Side-chain replacements in a minibinder against a 4-vinyl reductase 4VR domain-containing protein

The target is a 4-vinyl reductase 4VR domain-containing protein.

Target sequence: MIEKVGYFLGKLVKVEDGLSGLKKGFEKFFNELKEFQDFEFSAKITEDKLITKSKCPIHKYFGFYCDKFCLSFVEGFARAYGVTKVRRVERQPKSDYCVFEFEI

Starting binder: NVPDYSEKEFKEAAQFLVNLFRDMVRHMIERTRREKKQGKLTKEEVKEVIKIMRGIMRFFKFIAYQKGQGNVFKEFDKEFDDFVKEVRKIAKQ

The two are predicted to dock like this:
């Protein structure tokens, strides 16, 4: 179900397919989220990968949910753009940021 | 490309978010009770947990808003209002 929610939101903000579209989609989405939570978010495309970095205030209280729901959410979001390879390569609190990599 | 979601699927997703929010509220209340019993619950912590849950509620409502799920908004508001009352009650004990 969380994957379906991610897909819905990805589609809602989509203006184009692919990694470039997904970058714009995440940027739009997280800009809206800043009204509700103190997220830090950045994204860049390098070597045919989209790399996202986020710092989330929710992790302190709901870290056990991060493993089950956060990855599924971004997988669904990415699928709306035709991006099917998603990995979480770094995770709070061991890292300062949660880092995801996205590939077609 | 990828299939669109049907109206039924949007309604199911919105109800899922309400249920998830209820579960998150339950976990936060349990955490707050444990911290109170341990003498670790400060006024600053109470303010922070309310802020965090409000943000989660607003995010889930933003998702649900996109498809006009108005009755789902009332469920979110009720769960959050009950959460705030319970956390403040715990803090006074």
């Amino acid at each position: 179900m969380i994957e379906k929610v991610g897909y819905f939101l990805g589609k809602l903000v989509k203006v184009e397919d692919g990694l470039s579209g997904l970058k714009k989609g995440f940027e739009k989405f997280f800009n809206e989220l800043k009204e509700f939570q103190d997220f830090e978010f950045s994204a860049k495309i390098t070597e045919d990968k989209l790399i996202t970095k986020s710092k989330c205030p929710i992790h302190k209280y709901f870290g056990f949910y991060c493993d089950k729901f956060c990855l599924s959410f971004v997988e669904g979001f990415a699928r709306a753009y035709g991006v099917t390879k998603v990995r979480r390569v770094e995770r709070q609190p061991k890292s300062d940021y949660c880092v995801f990599e996205f590939e077609i | 490309n990828v299939p669109d979601y049907s109206e039924k699927e949007f309604k199911e997703a919105a109800q899922f978010l309400v249920n998830l929010f209820r579960d998150m509220v339950r976990h936060m209340i349990e955490r707050t009770r444990r911290e109170k019993k341990q003498g670790k619950l400060t006024k600053e912590e109470v303010k922070e947990v309310i802020k965090i849950m409000r943000g989660i509620m607003r995010f889930f409502k933003f998702i649900a808003y996109q498809k006009g799920q108005g009755n789902v908004f009332k469920e979110f508001d009720k769960e959050f209002d009950d959460f705030v009352k319970e956390v403040r009650k715990i803090a006074k004990q």

All structures and binding effects here are model predictions, so experiments could show something different.

What happens to predicted binding with R31E/E45M/E48L is that it goes down. In the starting binder, E45 and E48 on helix 2 form salt bridges with target K60 and hydrogen bonds with target Y61. Methionine and leucine can do neither. L48 still rests against Y61, but M45 only grazes it, as does E31 on helix 1, where arginine lay against the ring. Losing both acids beside a lysine may be the cost, though no single replacement can be blamed. The starting binder remains the parent sequence.

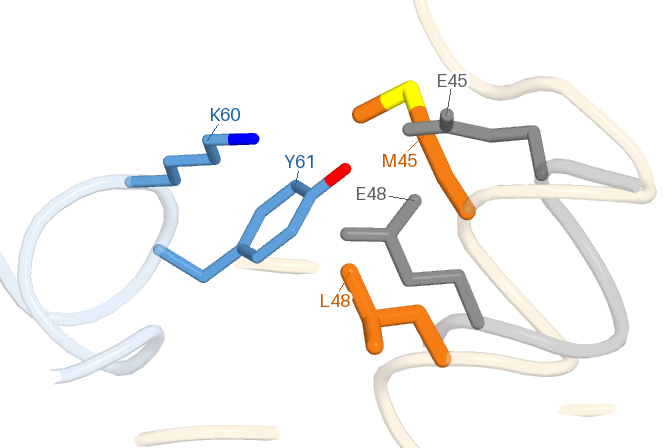
E48L and E45M beside target K60 and Y61, with old side chains gray, new ones orange and target residues blue. In every panel, a dashed line is a polar contact in that particular model; the description keeps to bonds found in a majority of the models.

For the F62H variant, predicted binding improves, and this becomes the parent sequence. On helix 2, histidine lies against target F36 just as phenylalanine did, so its own contact doesn't explain the gain. The surroundings shift: binder F59, F60 and K67 pick up target E32, F29 and L12 respectively, while some contacts disappear, including the salt bridge from binder K51 to target D38. The smaller ring may let the helix settle differently.

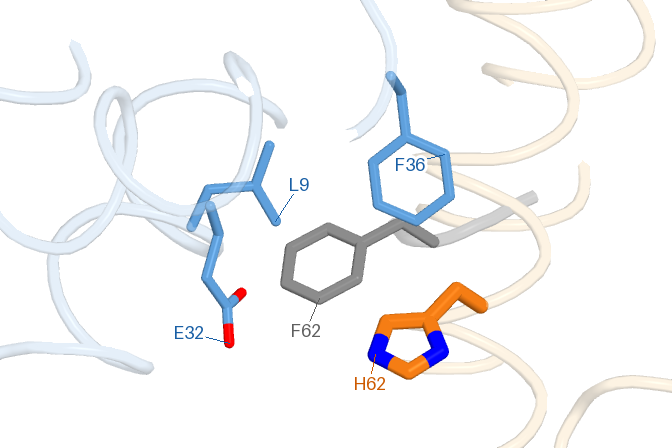
F62H with target L9, E32 and F36.

Here R31Y lowers predicted binding and is dropped. Tyrosine contacts target Y61 as arginine did. The salt bridge to target K60 passes from binder E48 to E45 and the K51 bridge returns, but binder F59 and F60 lose their new contacts. The loss may come from that rearrangement more than from the tyrosine contact.

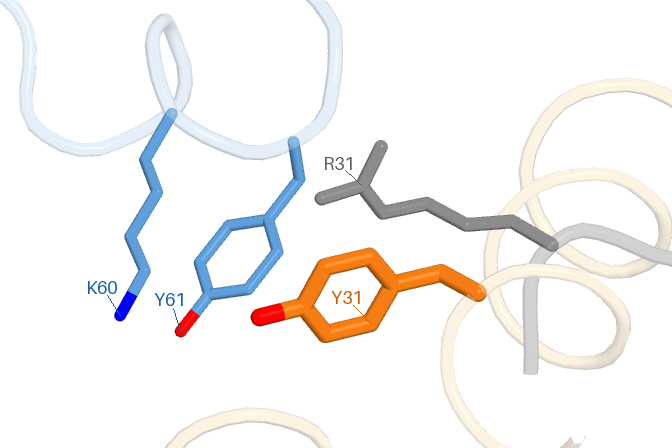
R31Y near target K60 and Y61.

The sequence containing Y5F/H27I/F59I is predicted to bind far more loosely and is discarded. In the parent sequence, Y5 in the N-terminal loop touches target F8, H27 on helix 1 touches target F64, and F59 on helix 2 spans target F29, E32, L33 and F36. The variant cannot be placed reliably on the target, so there are no new contacts to read. Short, branched isoleucines may fill the spaces of those rings poorly, but the effects can't be separated.

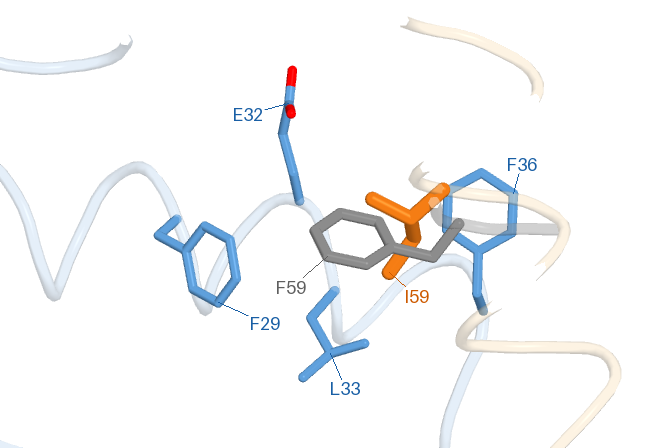
F59I with target F29, E32, L33 and F36, the variant superimposed on the parent sequence's pose.

Against the parent sequence, the F10Y variant roughly ties on predicted affinity and is not kept. Either ring at this helix 1 position sits against target F8, and the added hydroxyl finds no partner on the target.

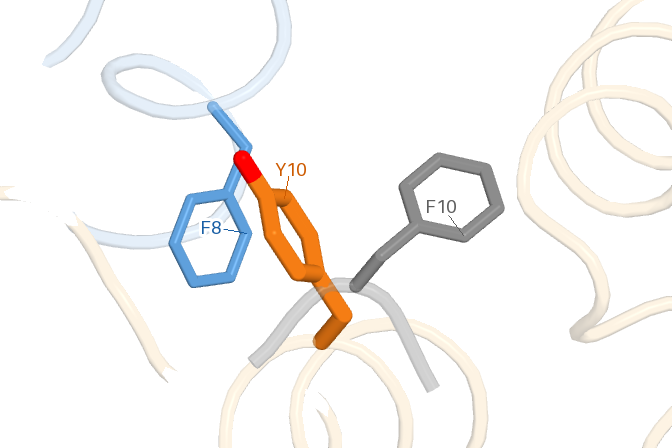
F10Y next to target F8.

What happens to modelled binding with E45Q is that it stays put, and so does the parent sequence. By now E45 only brushes target Y61, and glutamine does the same, so the charge probably has little to contribute. New hydrogen bonds from binder R31 to the backbone of target K60 and Y61 bring no clear benefit.

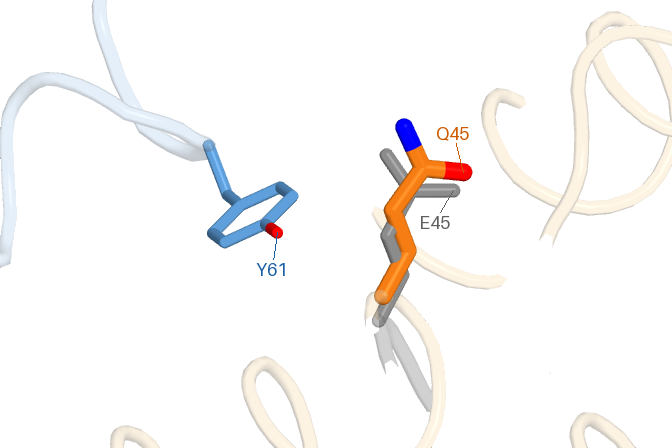
E45Q beside target Y61.

For the V2L/H62W/K67M variant, predicted binding improves greatly, making it the new parent sequence. V2 had no stable contact, whereas L2 reaches target F8 and L12, and neighboring binder P3 now lies against target Y7, F8 and K11. W62 keeps target F36 and extends to L9 and L12. At the end of helix 2, M67 contacts target F8 where lysine touched L12. All three put more nonpolar surface against one hydrophobic patch, which plausibly explains the gain, although their individual shares are unknown.

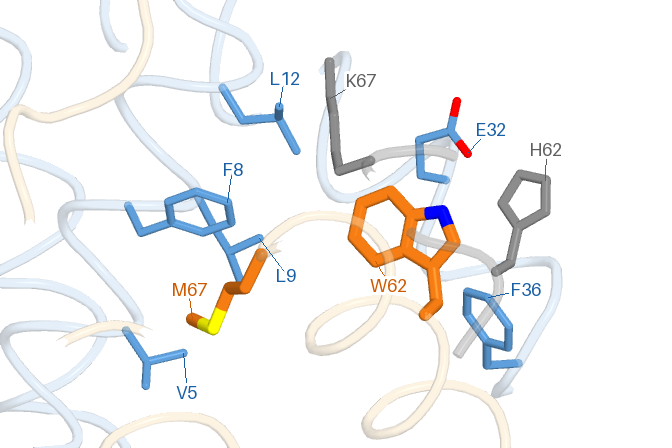
H62W and K67M among target V5, F8, L9, L12, E32 and F36.

Here I56V keeps predicted binding about steady and is not adopted. Isoleucine on helix 2 nestles against target I58 and F62, while the shorter valine only skims target Q37 and I58. Binder M67 gains target V5, which might offset the looser fit.

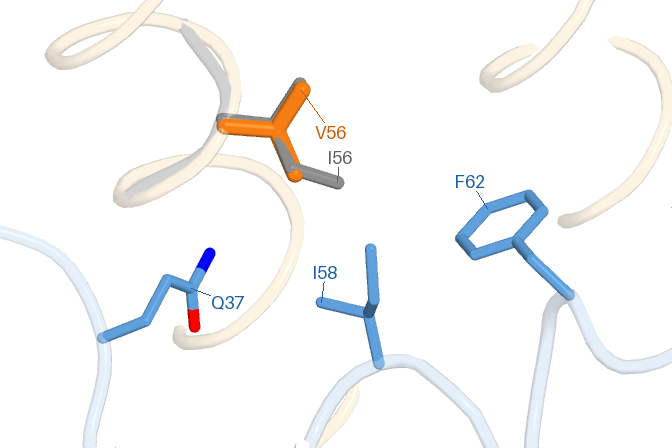
I56V with target Q37, I58 and F62.

The sequence containing R58Y is expected to bind about as tightly as the parent sequence, which stays. Tyrosine preserves this helix 2 contact with target F36 but gives up arginine's hydrogen bond to the backbone of target E35. Binder E45 meanwhile regains its polar contacts with target K60 and Y61. The arginine's bond looks dispensable.

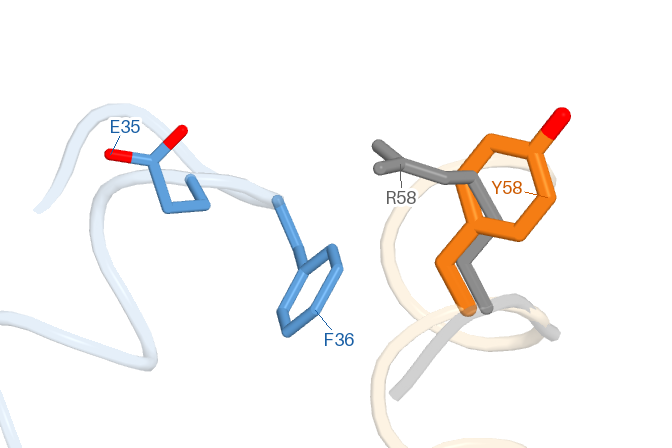
R58Y beside target E35 and F36.

Against the parent sequence, the L20V/I52H/W62I variant loses heavily on predicted affinity and is set aside. V20 on helix 1 still meets target Y65 and F69. H52 on helix 2 puts a polar ring against target P57, I58 and Y61, and the backbone hydrogen bond to target Q37 disappears. I62 holds target F36 but no longer reaches L9 or L12. The changes at 52 and 62 are the likelier culprits, though neither is isolated.

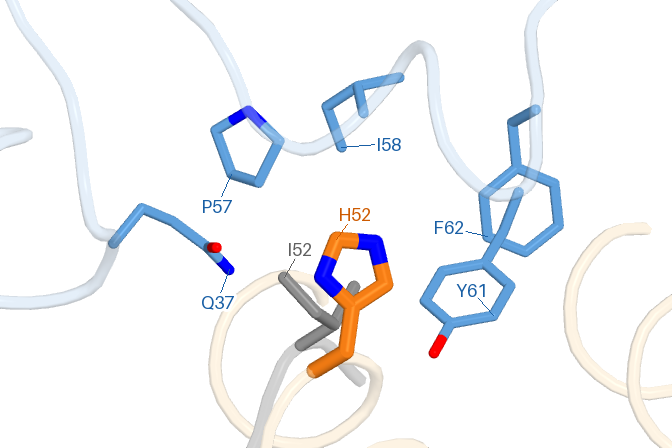
I52H among target Q37, P57, I58, Y61 and F62.

What happens to computed binding with Y5F/R58A/F59L is that it hardly moves, so the parent sequence stands. F5 loses the hydrogen bond to the backbone of target K4, but keeps touching K4 and Y7 and adds F8. Even alanine at binder position 58 contacts target F36. L59 retains target L33 and F36 while losing F29. Since Y5F is tolerated here, it seems less likely to have caused the earlier large drop alone.

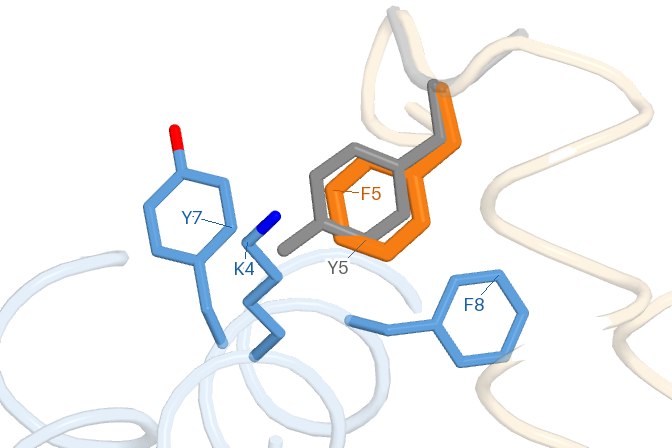
Y5F with target K4, Y7 and F8.

For the F10W/F16M/E45P variant, binding probably deteriorates, and it is not carried forward. W10 still meets target F8, M16 on helix 1 still meets target M1 and I2, and P45 loses only a faint touch on target Y61. These contacts explain little. Proline could disturb helix 2, or flexible methionine could fit less snugly than a ring.

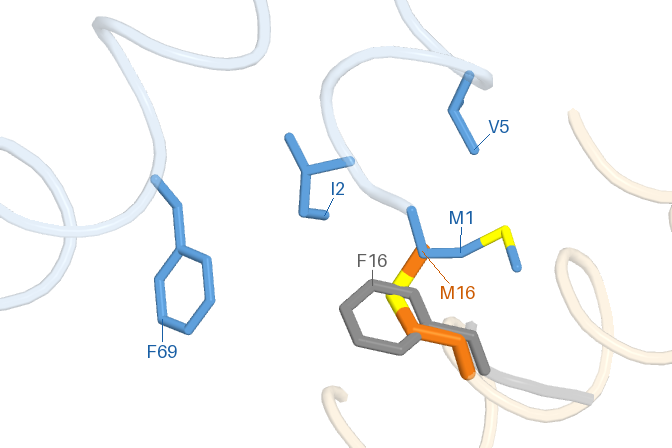
F16M near target M1, I2, V5 and F69.

Here F10Y, tried on the current parent sequence, raises predicted binding and is carried forward. The ring again sits against target F8, but now binder N1 gains a hydrogen bond to the backbone of target K11 and binder M67 reaches target V5. The same replacement was neutral before L2, W62 and M67 arrived around this patch, so its benefit may be indirect and depend on them.

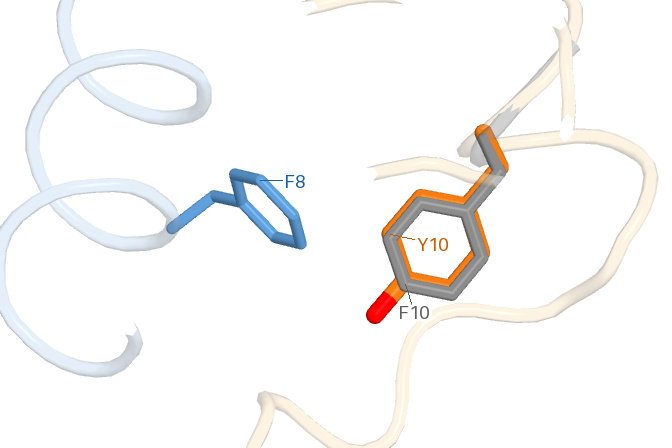
F10Y alongside target F8.

The sequence containing R31Y/E48R/Q66N is predicted to bind with much the same tightness and is not kept. Y31 maintains contact with target Y61, and N66 on helix 2 touches target F8 and L12 as glutamine did. R48 loses glutamate's links to target K60 and Y61 and puts a positive charge near that lysine. Binder E45 takes over the salt bridge and hydrogen bond, which may cushion the change.

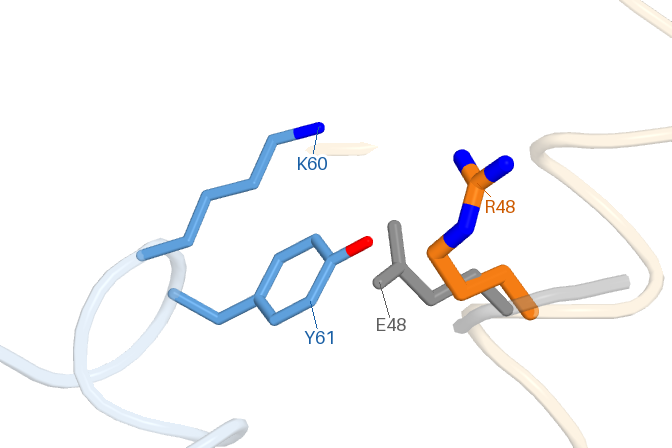
E48R near target K60 and Y61.

Against the parent sequence, the variant with E48R alone also ties on predicted affinity, so nothing is carried forward. Binder R48 and R31 both sit close to the like charge of target K60, yet binder E45 again steps in to bond with K60 and Y61. One acid here appears to be enough, which fits the drop in the design that removed both.

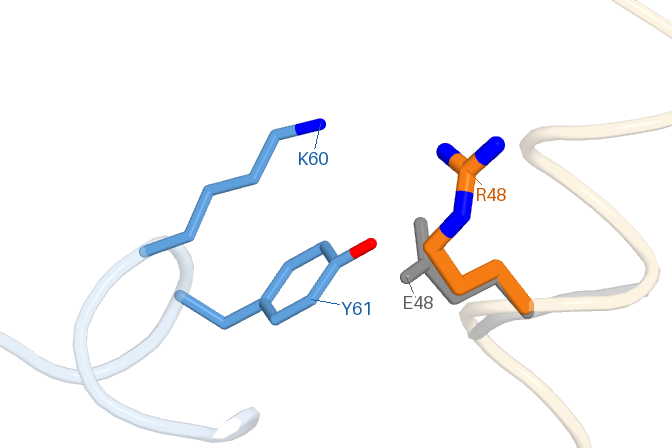
E48R on its own, with target K60 and Y61.

What happens to predicted binding with H27F/I52V/W62F is that it falls, leaving the parent sequence in place. F27 adds target F62 to its contact with F64. However, V52 loses target P57 and I58, keeping Y61 and the backbone bond to Q37. Phenylalanine at binder position 62 loses target L9 and L12 and only grazes E32 and F36. As in the earlier design that changed both 52 and 62, reduced hydrophobic contact is a reasonable suspect.

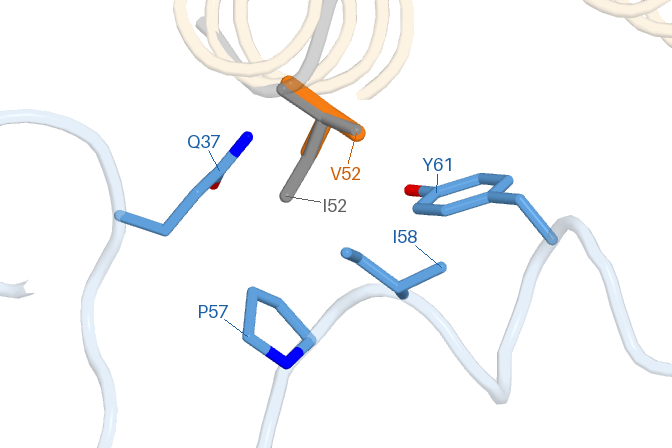
I52V with target Q37, P57, I58 and Y61.

For the R31Y variant of this parent sequence, binding probably persists unchanged, and arginine stays. Tyrosine again lies against target Y61. Binder E45 gains a salt bridge to target K60, while binder N1 loses its bond to target K11. Across backgrounds, then, tyrosine here is neutral at best.

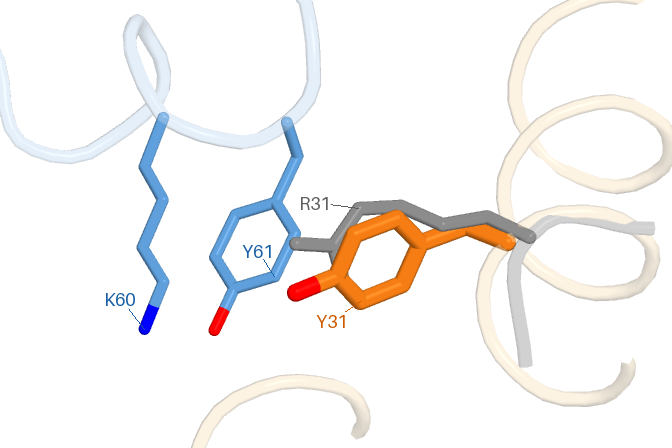
R31Y beside target K60 and Y61.

The best design overall carries V2L/F10Y/F62W/K67M. It is predicted to bind far better than the starting binder, with a confidently modelled interface.

Final binder: NLPDYSEKEYKEAAQFLVNLFRDMVRHMIERTRREKKQGKLTKEEVKEVIKIMRGIMRFFKWIAYQMGQGNVFKEFDKEFDDFVKEVRKIAKQ

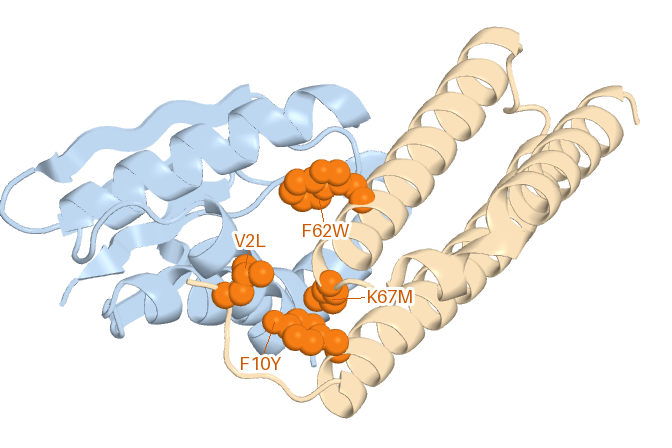
The whole final complex, with the target pale blue, the binder pale orange and side chains that differ from the start as orange spheres.

The predictions favor broad nonpolar coverage of target V5, F8, L9, L12 and F36. Binder L2, W62 and M67 supply it as a group, supported by P3, I63 and an aromatic at 10, preferably tyrosine in this setting. Binder F59 covers target F29, L33 and F36, and leucine there is tolerated in the combination tried. A second hydrophobic area, target P57, I58, Y61, F62, F64, Y65 and F69, is met by binder L20, M24, H27, M28, V49, I52, M53 and I56, several of which were never varied. Binder F16 covers target M1 and I2.

The predictions also favor keeping an acid at binder 45 or 48 for target K60, while positions 5, 56, 58 and 66 allow some latitude. The replacements to avoid are those seen in the losing combinations: shrinking W62 while altering I52, putting isoleucine at both 27 and 59, removing both acids, or pairing proline at 45 with changes to the rings at 10 and 16.